Student: A tyrosine on one of the target's helices lies in the middle of this site, with arginines nearby. The protein is osmotically inducible protein OsmC from Candidatus Omnitrophota, possibly just one domain of it, and the binder is a 77-residue minibinder.

Target: MNNLTVAYQGGIKFEAMAGKHNLTIDLPPEKGGTDAGMAPPDLFVASLGSCIGVYVVRYCQNAKIDAEGCVISLDWRLSDDKKSIAAVEVKVRLPKADPGPRARAILEAARSCLIHNTLHGGLNVDITLESAR

Starting binder: GRERRLRRIEEDKREAIRYILENGVEEYDYNLIFLIAFDEVLEDAAREGAEEEEVWRELHEAIREGRRKIREIRRRQ

Predicted starting complex, target first:
Amino acid sequence: MNNLTVAYQGGIKFEAMAGKHNLTIDLPPEKGGTDAGMAPPDLFVASLGSCIGVYVVRYCQNAKIDAEGCVISLDWRLSDDKKSIAAVEVKVRLPKADPGPRARAILEAARSCLIHNTLHGGLNVDITLESAR
Amino acid sequence: GRERRLRRIEEDKREAIRYILENGVEEYDYNLIFLIAFDEVLEDAAREGAEEEEVWRELHEAIREGRRKIREIRRRQ
């Protein structure tokens, strides 16, 4: 079991903590925040992008493909009813290399990442309330 | 040719399985390890002009077999 906490910090800000690492989560002013950190949907998409990046770079390093300057670009949009993220489009950019016959392997590596697999499969979410009393 | 490629895939698959078992690799990383192990097969197949979809069918089958073998071994442990 892995642990992470997200603790309220006033306003609509939160601090996410995992081990010794943390980051600030906030909303833009038009949504009641102070723009002190990334908003939740951007963090969700960033977690996918960085997961993809890790797998792509690890494959490239082992295949001797120059991954310097690699950028994972993500574009996302809301569903029509605006209740969820409907789609994320991902582009992997390798400005220093032409992968040649390994291009498909890079994409297969990207699709093997944990977050991608989580989104493709079912994710169970249980929410409970624990009160002082 | 194809016979040599299949022998190489089998060898690389066995090495990937050994690596996974010896290093405690988590299941969510199995496919990455196999893809890395098959890198030279991809390069050689392209040089030989092998049909891409045939090569990938062979690799995907090898990955499925490798994953099954690892689960069998770990179930017995």

How do they meet?

Tutor: That tyrosine is the target's Tyr59. Along the binder's second helix, Leu32, Leu35 and Ile36 surround it and Asp39 hydrogen-bonds to it. Binder Asp29 and Asp39 form salt bridges with target Arg58 and Arg102. From the binder's third helix, Glu53, Trp56 and His60 reach the target stretch from Arg104 to Glu108. All structures and binding effects here are predictions from computer-built interfaces, not measurements.

Student: Each candidate alters the incumbent, the best binder so far. What happens with Glu52→Tyr and Trp56→Glu?

Tutor: The calculation strongly disfavors them. Binder Trp56 lies across target Arg104, Ala105 and Glu108, whereas Glu52 only grazes Arg104. The candidate has no reliable placement, so its contacts are unknown. Trading a broad ring for an acid near Glu108 is the likelier cause.

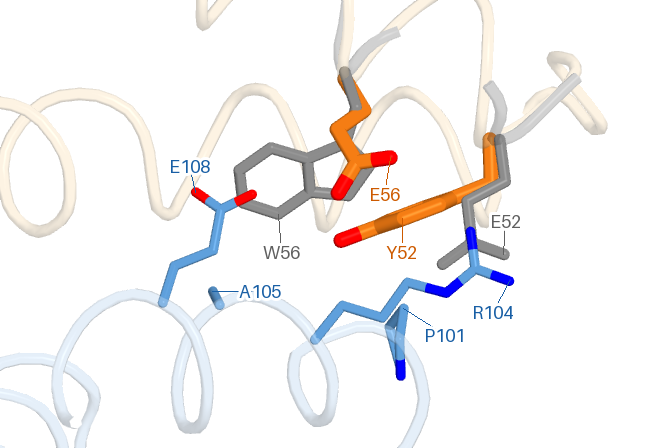
Trp56→Glu and Glu52→Tyr near target Arg104, Ala105 and Glu108, with old side chains gray, new ones orange and target residues blue. The close-ups each come from a single predicted structure, whose polar contacts are dashed; some don't hold up in repeat predictions, and the text doesn't count them.

Student: What about Asn31→His with Ile36→Met?

Tutor: This pair is favored and becomes the incumbent. Asn31 hardly reaches target Ser112; histidine rests against it and hydrogen-bonds to target Glu108, which binder His60 now also leans on. Met36 keeps isoleucine's contacts with target Tyr59 and Asn62, adding Arg58 and a backbone hydrogen bond with Asn62. Either substitution could supply the gain.

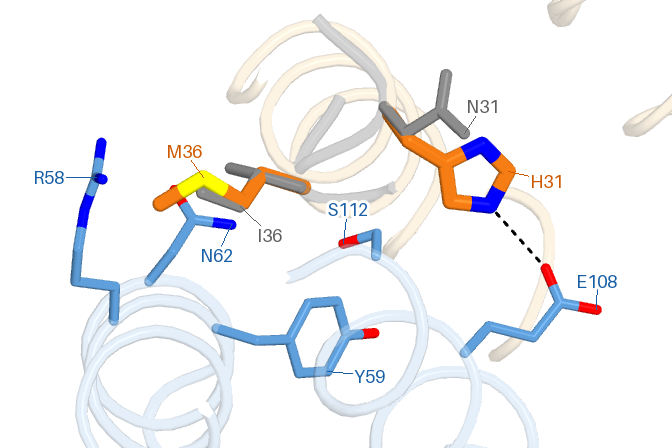
Ile36→Met and Asn31→His with target Arg58, Tyr59, Asn62, Glu108 and Ser112.

Student: And Leu35→Met with Ala46→Gly?

Tutor: They are disfavored. Leu35 fits against target Tyr59, Glu108 and Ala109; methionine keeps Tyr59 but exchanges the others for Ala105. Gly46 largely gives up alanine's contact with target Pro101. A looser fit could explain this, as could glycine's tendency to destabilize helices.

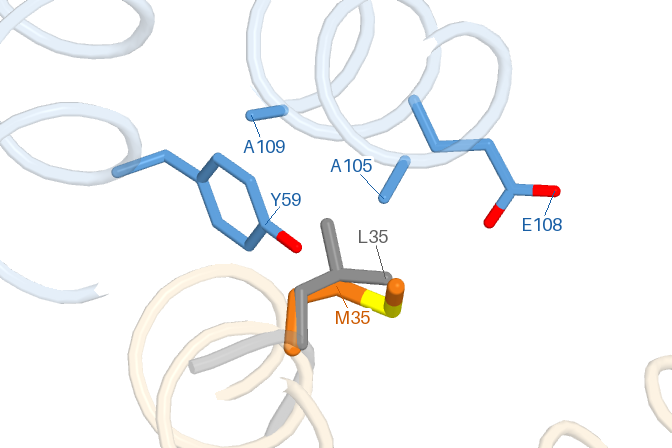
Leu35→Met beside target Tyr59, Ala105, Glu108 and Ala109.

Student: How do Leu32→Tyr and Met36→Gly fare?

Tutor: The calculation disfavors them heavily. Tyr32 meets the same target residues as leucine: Tyr55, Arg58 and Tyr59. Gly36, however, scarcely reaches Tyr59 or Asn62 and loses the hydrogen bond. That lost coverage probably matters, though tyrosine's bulk may also cost something.

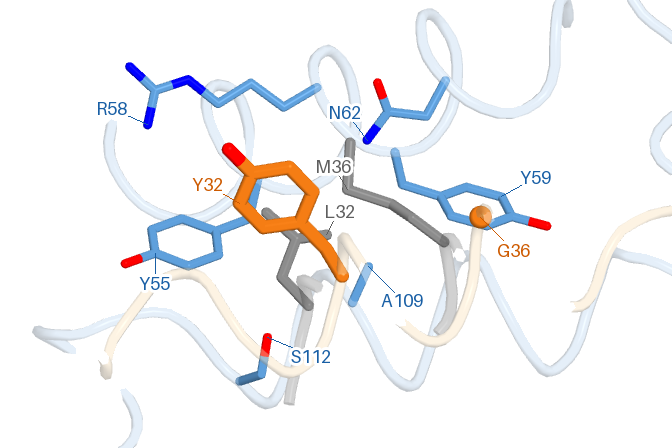
Leu32→Tyr and Met36→Gly near target Tyr55, Arg58, Tyr59 and Asn62.

Student: Suppose we take Asp29→Met and Leu32→Asn.

Tutor: That candidate is strongly disfavored, and its position on the target is uncertain. In the incumbent, Asp29 hydrogen-bonds to target Tyr55 and pairs with Arg58, beside Leu32. Methionine cannot form that salt bridge, and polar asparagine presumably suits the neighboring aromatic rings less than leucine does.

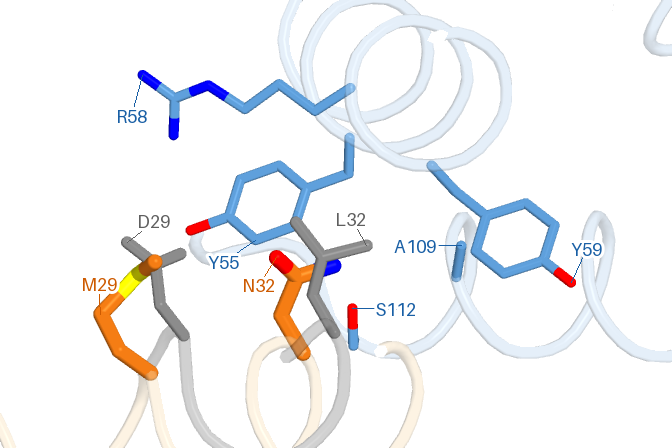
Leu32→Asn and Asp29→Met near target Tyr55, Arg58 and Tyr59.

Student: What do Leu35→Trp and His60→Ile do?

Tutor: They are disfavored by a wide margin. Trp35 still touches target Tyr59 and Glu108, but meets Ala105 in place of Ala109. Ile60 loses histidine's hold on Glu108. The hydrogen bonds from binder His31 to Glu108 and binder Asp39 to Tyr59 also vanish, perhaps because the large ring disturbs the fit.

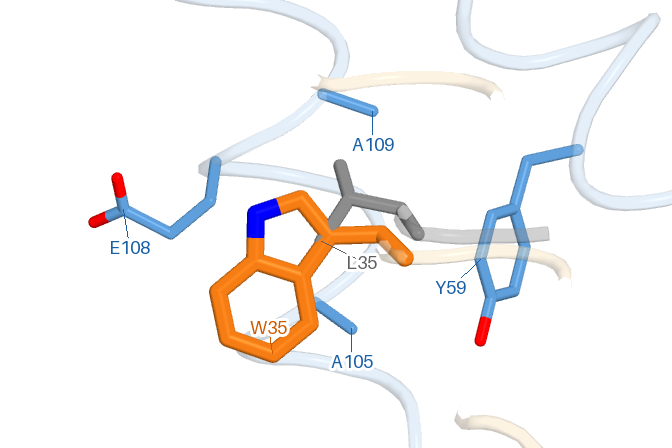
Leu35→Trp beside target Tyr59, Ala105, Glu108 and Ala109.

Student: Then Leu32→Arg with Leu35→Phe?

Tutor: The calculation strongly disfavors this pair and finds no dependable arrangement for the complex. Both leucines normally flank target Tyr59. Arginine might bring a positive charge close to target Arg58, while phenylalanine might crowd leucine's space, but neither effect is isolated.

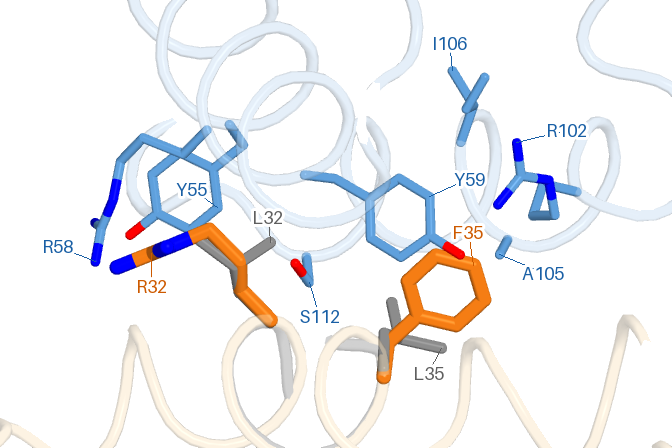
Leu32→Arg and Leu35→Phe laid onto the incumbent's pose, near target Tyr55, Arg58, Tyr59 and Ala105.

Student: How about Leu42→Ile and Glu53→Asp?

Tutor: These are favored, and both pass into the new incumbent. Leu42 only skims target Tyr59, Pro101 and Ala105, whereas isoleucine settles against Arg102. Asp53 preserves the salt bridge with target Arg104, and binder Asp39 now nestles against Tyr59. Closer packing is a plausible explanation.

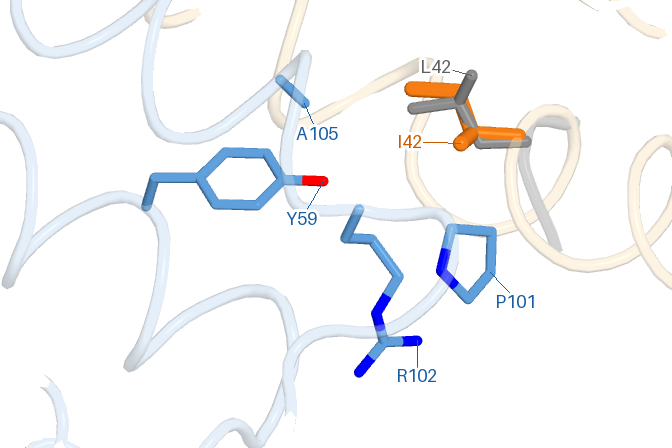
Leu42→Ile near target Tyr59, Pro101, Arg102 and Ala105.

Student: What comes of Asp29→Phe with Leu35→Ser?

Tutor: The result is heavily disfavored, with no trustworthy binding geometry. Phenylalanine cannot reproduce aspartate's polar links to target Tyr55 and Arg58. Small, polar serine would probably leave a gap where leucine meets target Tyr59 and Ala109.

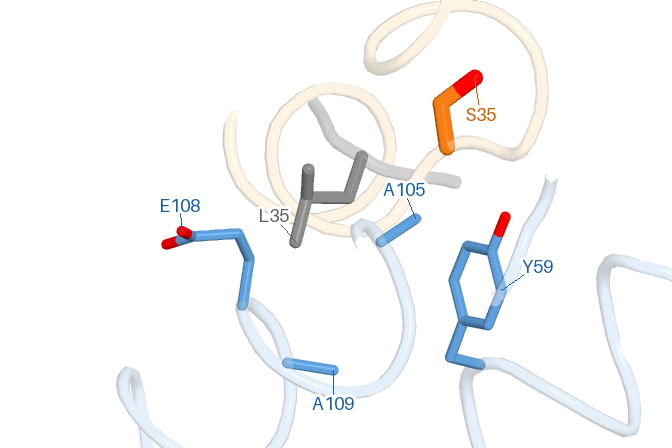
Leu35→Ser beside target Tyr59, Ala105, Glu108 and Ala109.

Student: And Ile42→Val with Glu52→Lys?

Tutor: The calculation disfavors them. Valine retains the contact with target Arg102. Lys52 loses glutamate's faint touch on target Arg104, and binder Asp53 loses its salt bridge there. The charge reversal may contribute, but so may the smaller side chain at 42.

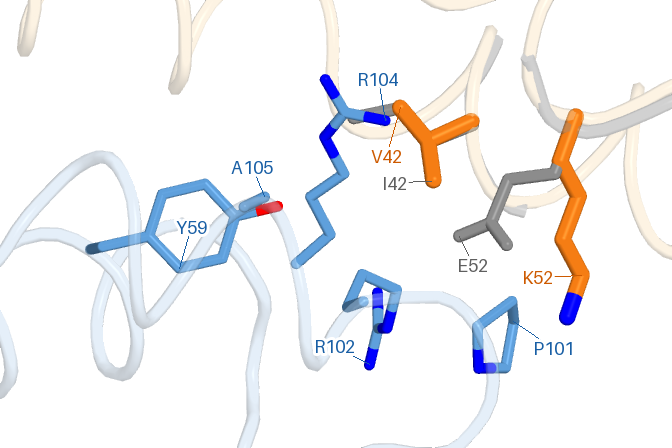
Ile42→Val and Glu52→Lys near target Pro101, Arg102 and Arg104.

Student: Where do Glu43→Val and Asp53→Glu leave us?

Tutor: With a new incumbent, since the calculation favors them. Glu43 only brushes target Arg102, while valine sits against both Pro101 and Arg102. Glu53, the starting residue restored, keeps the bridge to target Arg104. Binder Asp39 draws against Arg102 as Ile42 leaves it. Valine plausibly suits proline's nonpolar ring and arginine's hydrocarbon stem, though it is not tested alone.

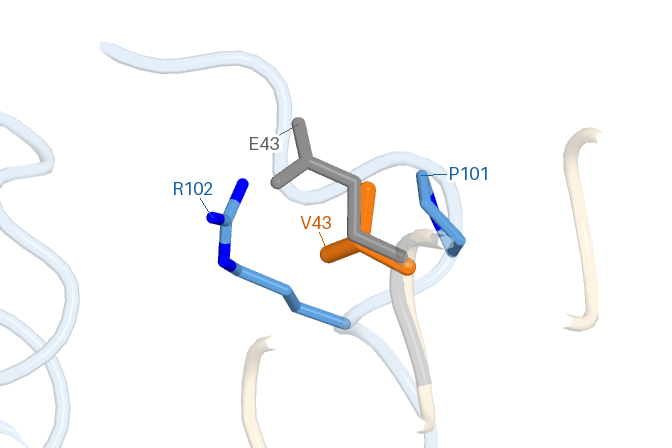
Glu43→Val beside target Pro101 and Arg102.

Student: What about Trp56→Phe and Lys69→Arg?

Tutor: They are neither favored nor disfavored, so the incumbent stays. Phenylalanine covers target Arg104, Ala105 and Glu108 as tryptophan does, suggesting a smaller ring can serve. Binder position 69 makes no lasting contact either way. Binder Glu52 gains contact with Arg104, while His31 loses its hydrogen bond and Asp39 its packing against target Tyr59.

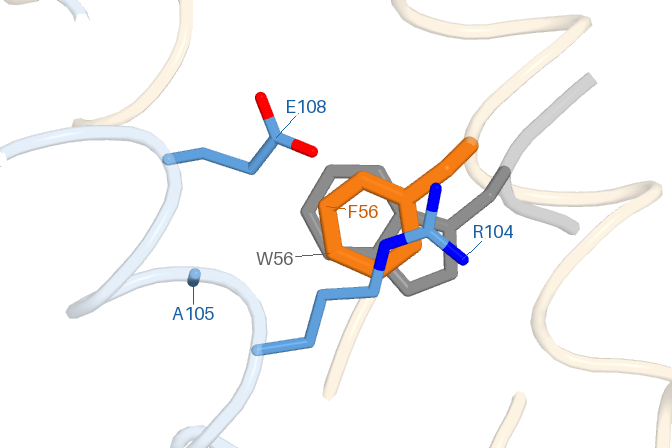
Trp56→Phe beside target Arg104, Ala105 and Glu108.

Student: How does Val43→Ala with His60→Lys compare?

Tutor: It is disfavored. Alanine loses target Pro101 and hardly reaches Arg102. Lys60 replaces histidine's hydrogen bond to target Glu108 with a salt bridge, but also approaches the positive Arg104, and binder His31 loses its bond to Glu108. Repulsion and lost packing may outweigh the new charge pair.

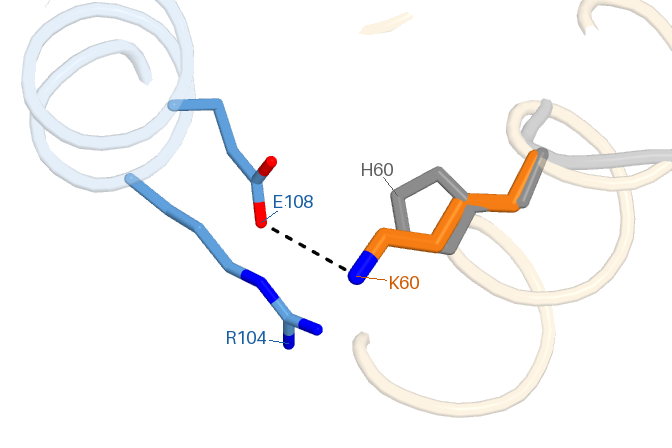
His60→Lys with target Arg104 and Glu108.

Student: And Asp39→Ile with Glu53→Gln?

Tutor: The calculation strongly disfavors them and cannot place the binder with confidence. Asp39 normally hydrogen-bonds to target Tyr59, touches Ala63 and pairs with Arg102, while Glu53 pairs with Arg104. Both negative charges are gone, and isoleucine's side chain cannot hydrogen-bond.

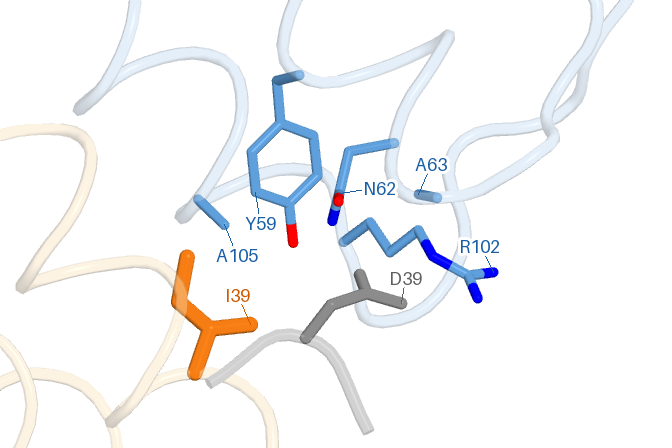
Asp39→Ile laid onto the incumbent's pose, near target Tyr59, Ala63 and Arg102.

Student: What if Glu53→Gln comes with Asp39→Pro?

Tutor: That is strongly disfavored too. Pro39 keeps only target Ala63, Gln53 lets go of target Arg104, and binder Tyr28 loses its backbone hydrogen bond with target Tyr55. Proline may distort the helix besides removing the acid. Since both candidates contain Gln53, they cannot separate the two positions.

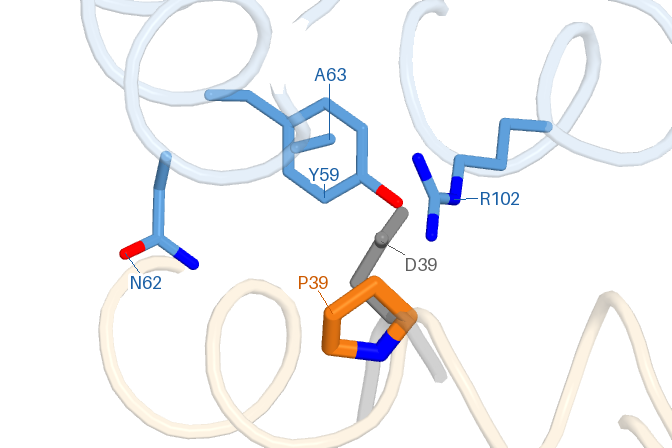
Asp39→Pro near target Tyr59, Asn62, Ala63 and Arg102.

Student: What happens with Glu52→Met and Glu53→Arg?

Tutor: The calculation is about indifferent, and the incumbent stands. Neither new residue keeps a regular contact with the target, so the bridge to its Arg104 is gone. That bridge therefore seems dispensable, which points to losing Asp39 as the main cost in the previous two candidates.

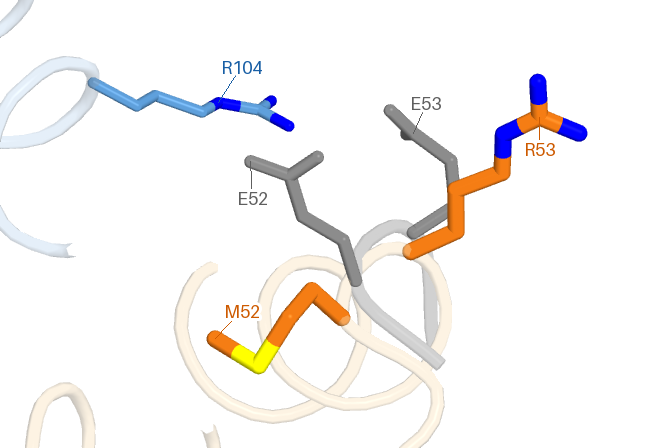
Glu53→Arg and Glu52→Met near target Arg104.

Student: And His31→Glu with Glu52→Trp?

Tutor: This combination is disfavored. Glu31 still rests against target Ser112, but replaces the hydrogen bond to target Glu108 with a close approach of like charges. Trp52 moves from the fringe of target Arg104 onto Pro101, apparently without making up for that.

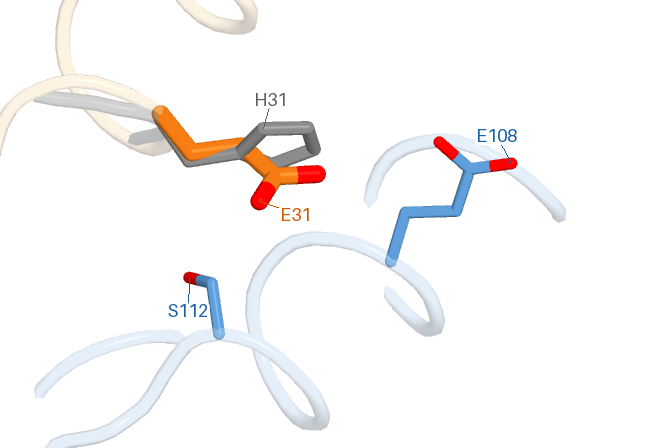
His31→Glu beside target Glu108 and Ser112.

Student: What of Leu32→Ala and Leu35→Gly?

Tutor: The calculation disfavors them. Ala32 keeps target Tyr55 but loses Arg58 and Tyr59, and Gly35 retains only a trace of contact with Tyr59. Binder Tyr28's backbone hydrogen bond also disappears. Lost nonpolar coverage fits the decline, though the contacts don't explain why it is milder than for several other replacements of these leucines.

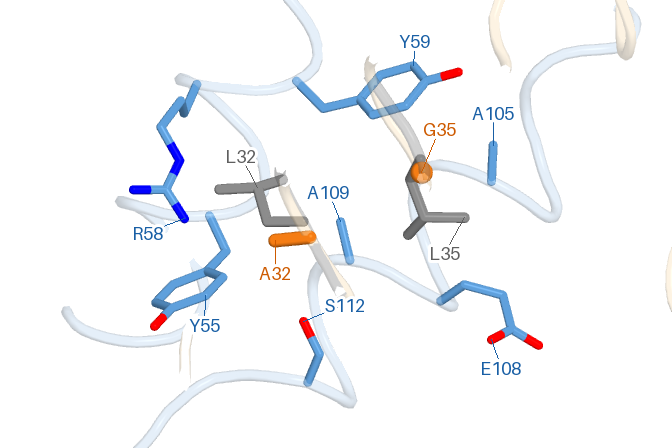
Leu32→Ala and Leu35→Gly near target Tyr55, Arg58, Tyr59, Glu108 and Ala109.

Student: How do Asp12→Leu and Met36→Ile fare?

Tutor: They come out about level, leaving the incumbent in place. Position 12, on the binder's first helix, has no persistent target contact as either residue. Ile36 meets target Tyr59 and Asn62 as methionine does, minus the backbone hydrogen bond, and binder Ile42 gains target Pro101. This hints that His31 contributed more than Met36 when they arrived together.

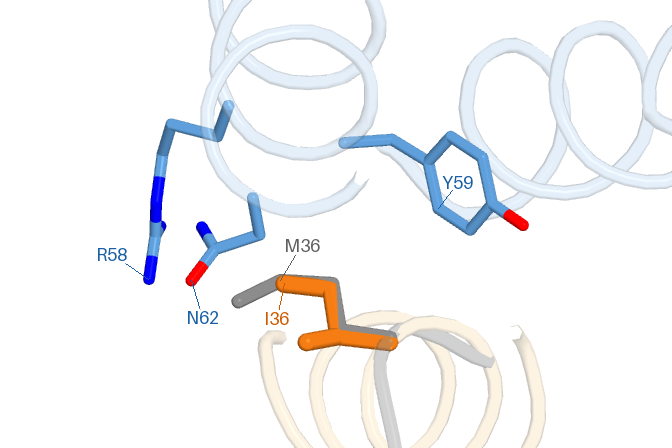
Met36→Ile beside target Arg58, Tyr59 and Asn62.

Student: Which design is best overall?

Tutor: The incumbent carrying Asn31→His, Ile36→Met, Leu42→Ile and Glu43→Val. The calculation strongly favors it over the start, and its predicted interface is confident.

Final binder: GRERRLRRIEEDKREAIRYILENGVEEYDYHLIFLMAFDEVIVDAAREGAEEEEVWRELHEAIREGRRKIREIRRRQ

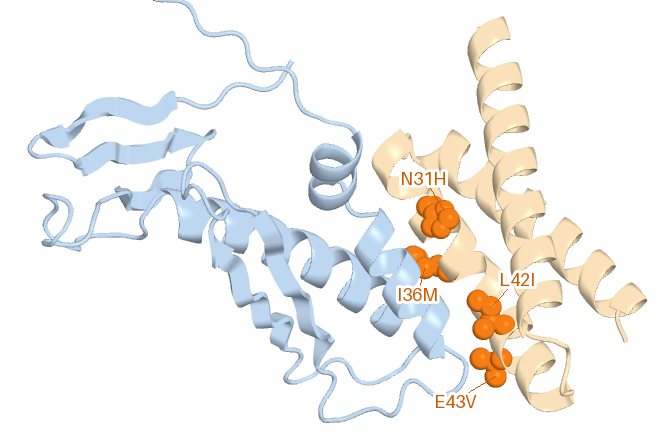
The whole final complex, with the target pale blue, the binder pale orange and side chains that differ from the start as orange spheres.

Student: So what does this target want from a binder?

Tutor: Since the substitutions come in pairs, single-position preferences are inferences. The predictions favor nonpolar side chains around target Tyr59: leucine at binder positions 32 and 35, and methionine or isoleucine at 36. Beside these, they favor aspartate at 39, linking target Tyr59 and Arg102, and at 29, linking target Tyr55 and Arg58, with binder Tyr28 touching target Leu114 at the edge.

Near target Glu108, they favor histidines at binder 31 and 60 and an aromatic ring at 56. Near target Pro101 and Arg102, they favor isoleucine at 42, valine at 43 and alanine at 46. Binder position 53 is tolerant, despite its salt bridge.

The predictions argue against shrinking or enlarging the leucines, putting glycine or proline in the contacting helix, removing the aspartates at 29 and 39, placing an acid near target Glu108, or using a lysine at 60 that approaches target Arg104.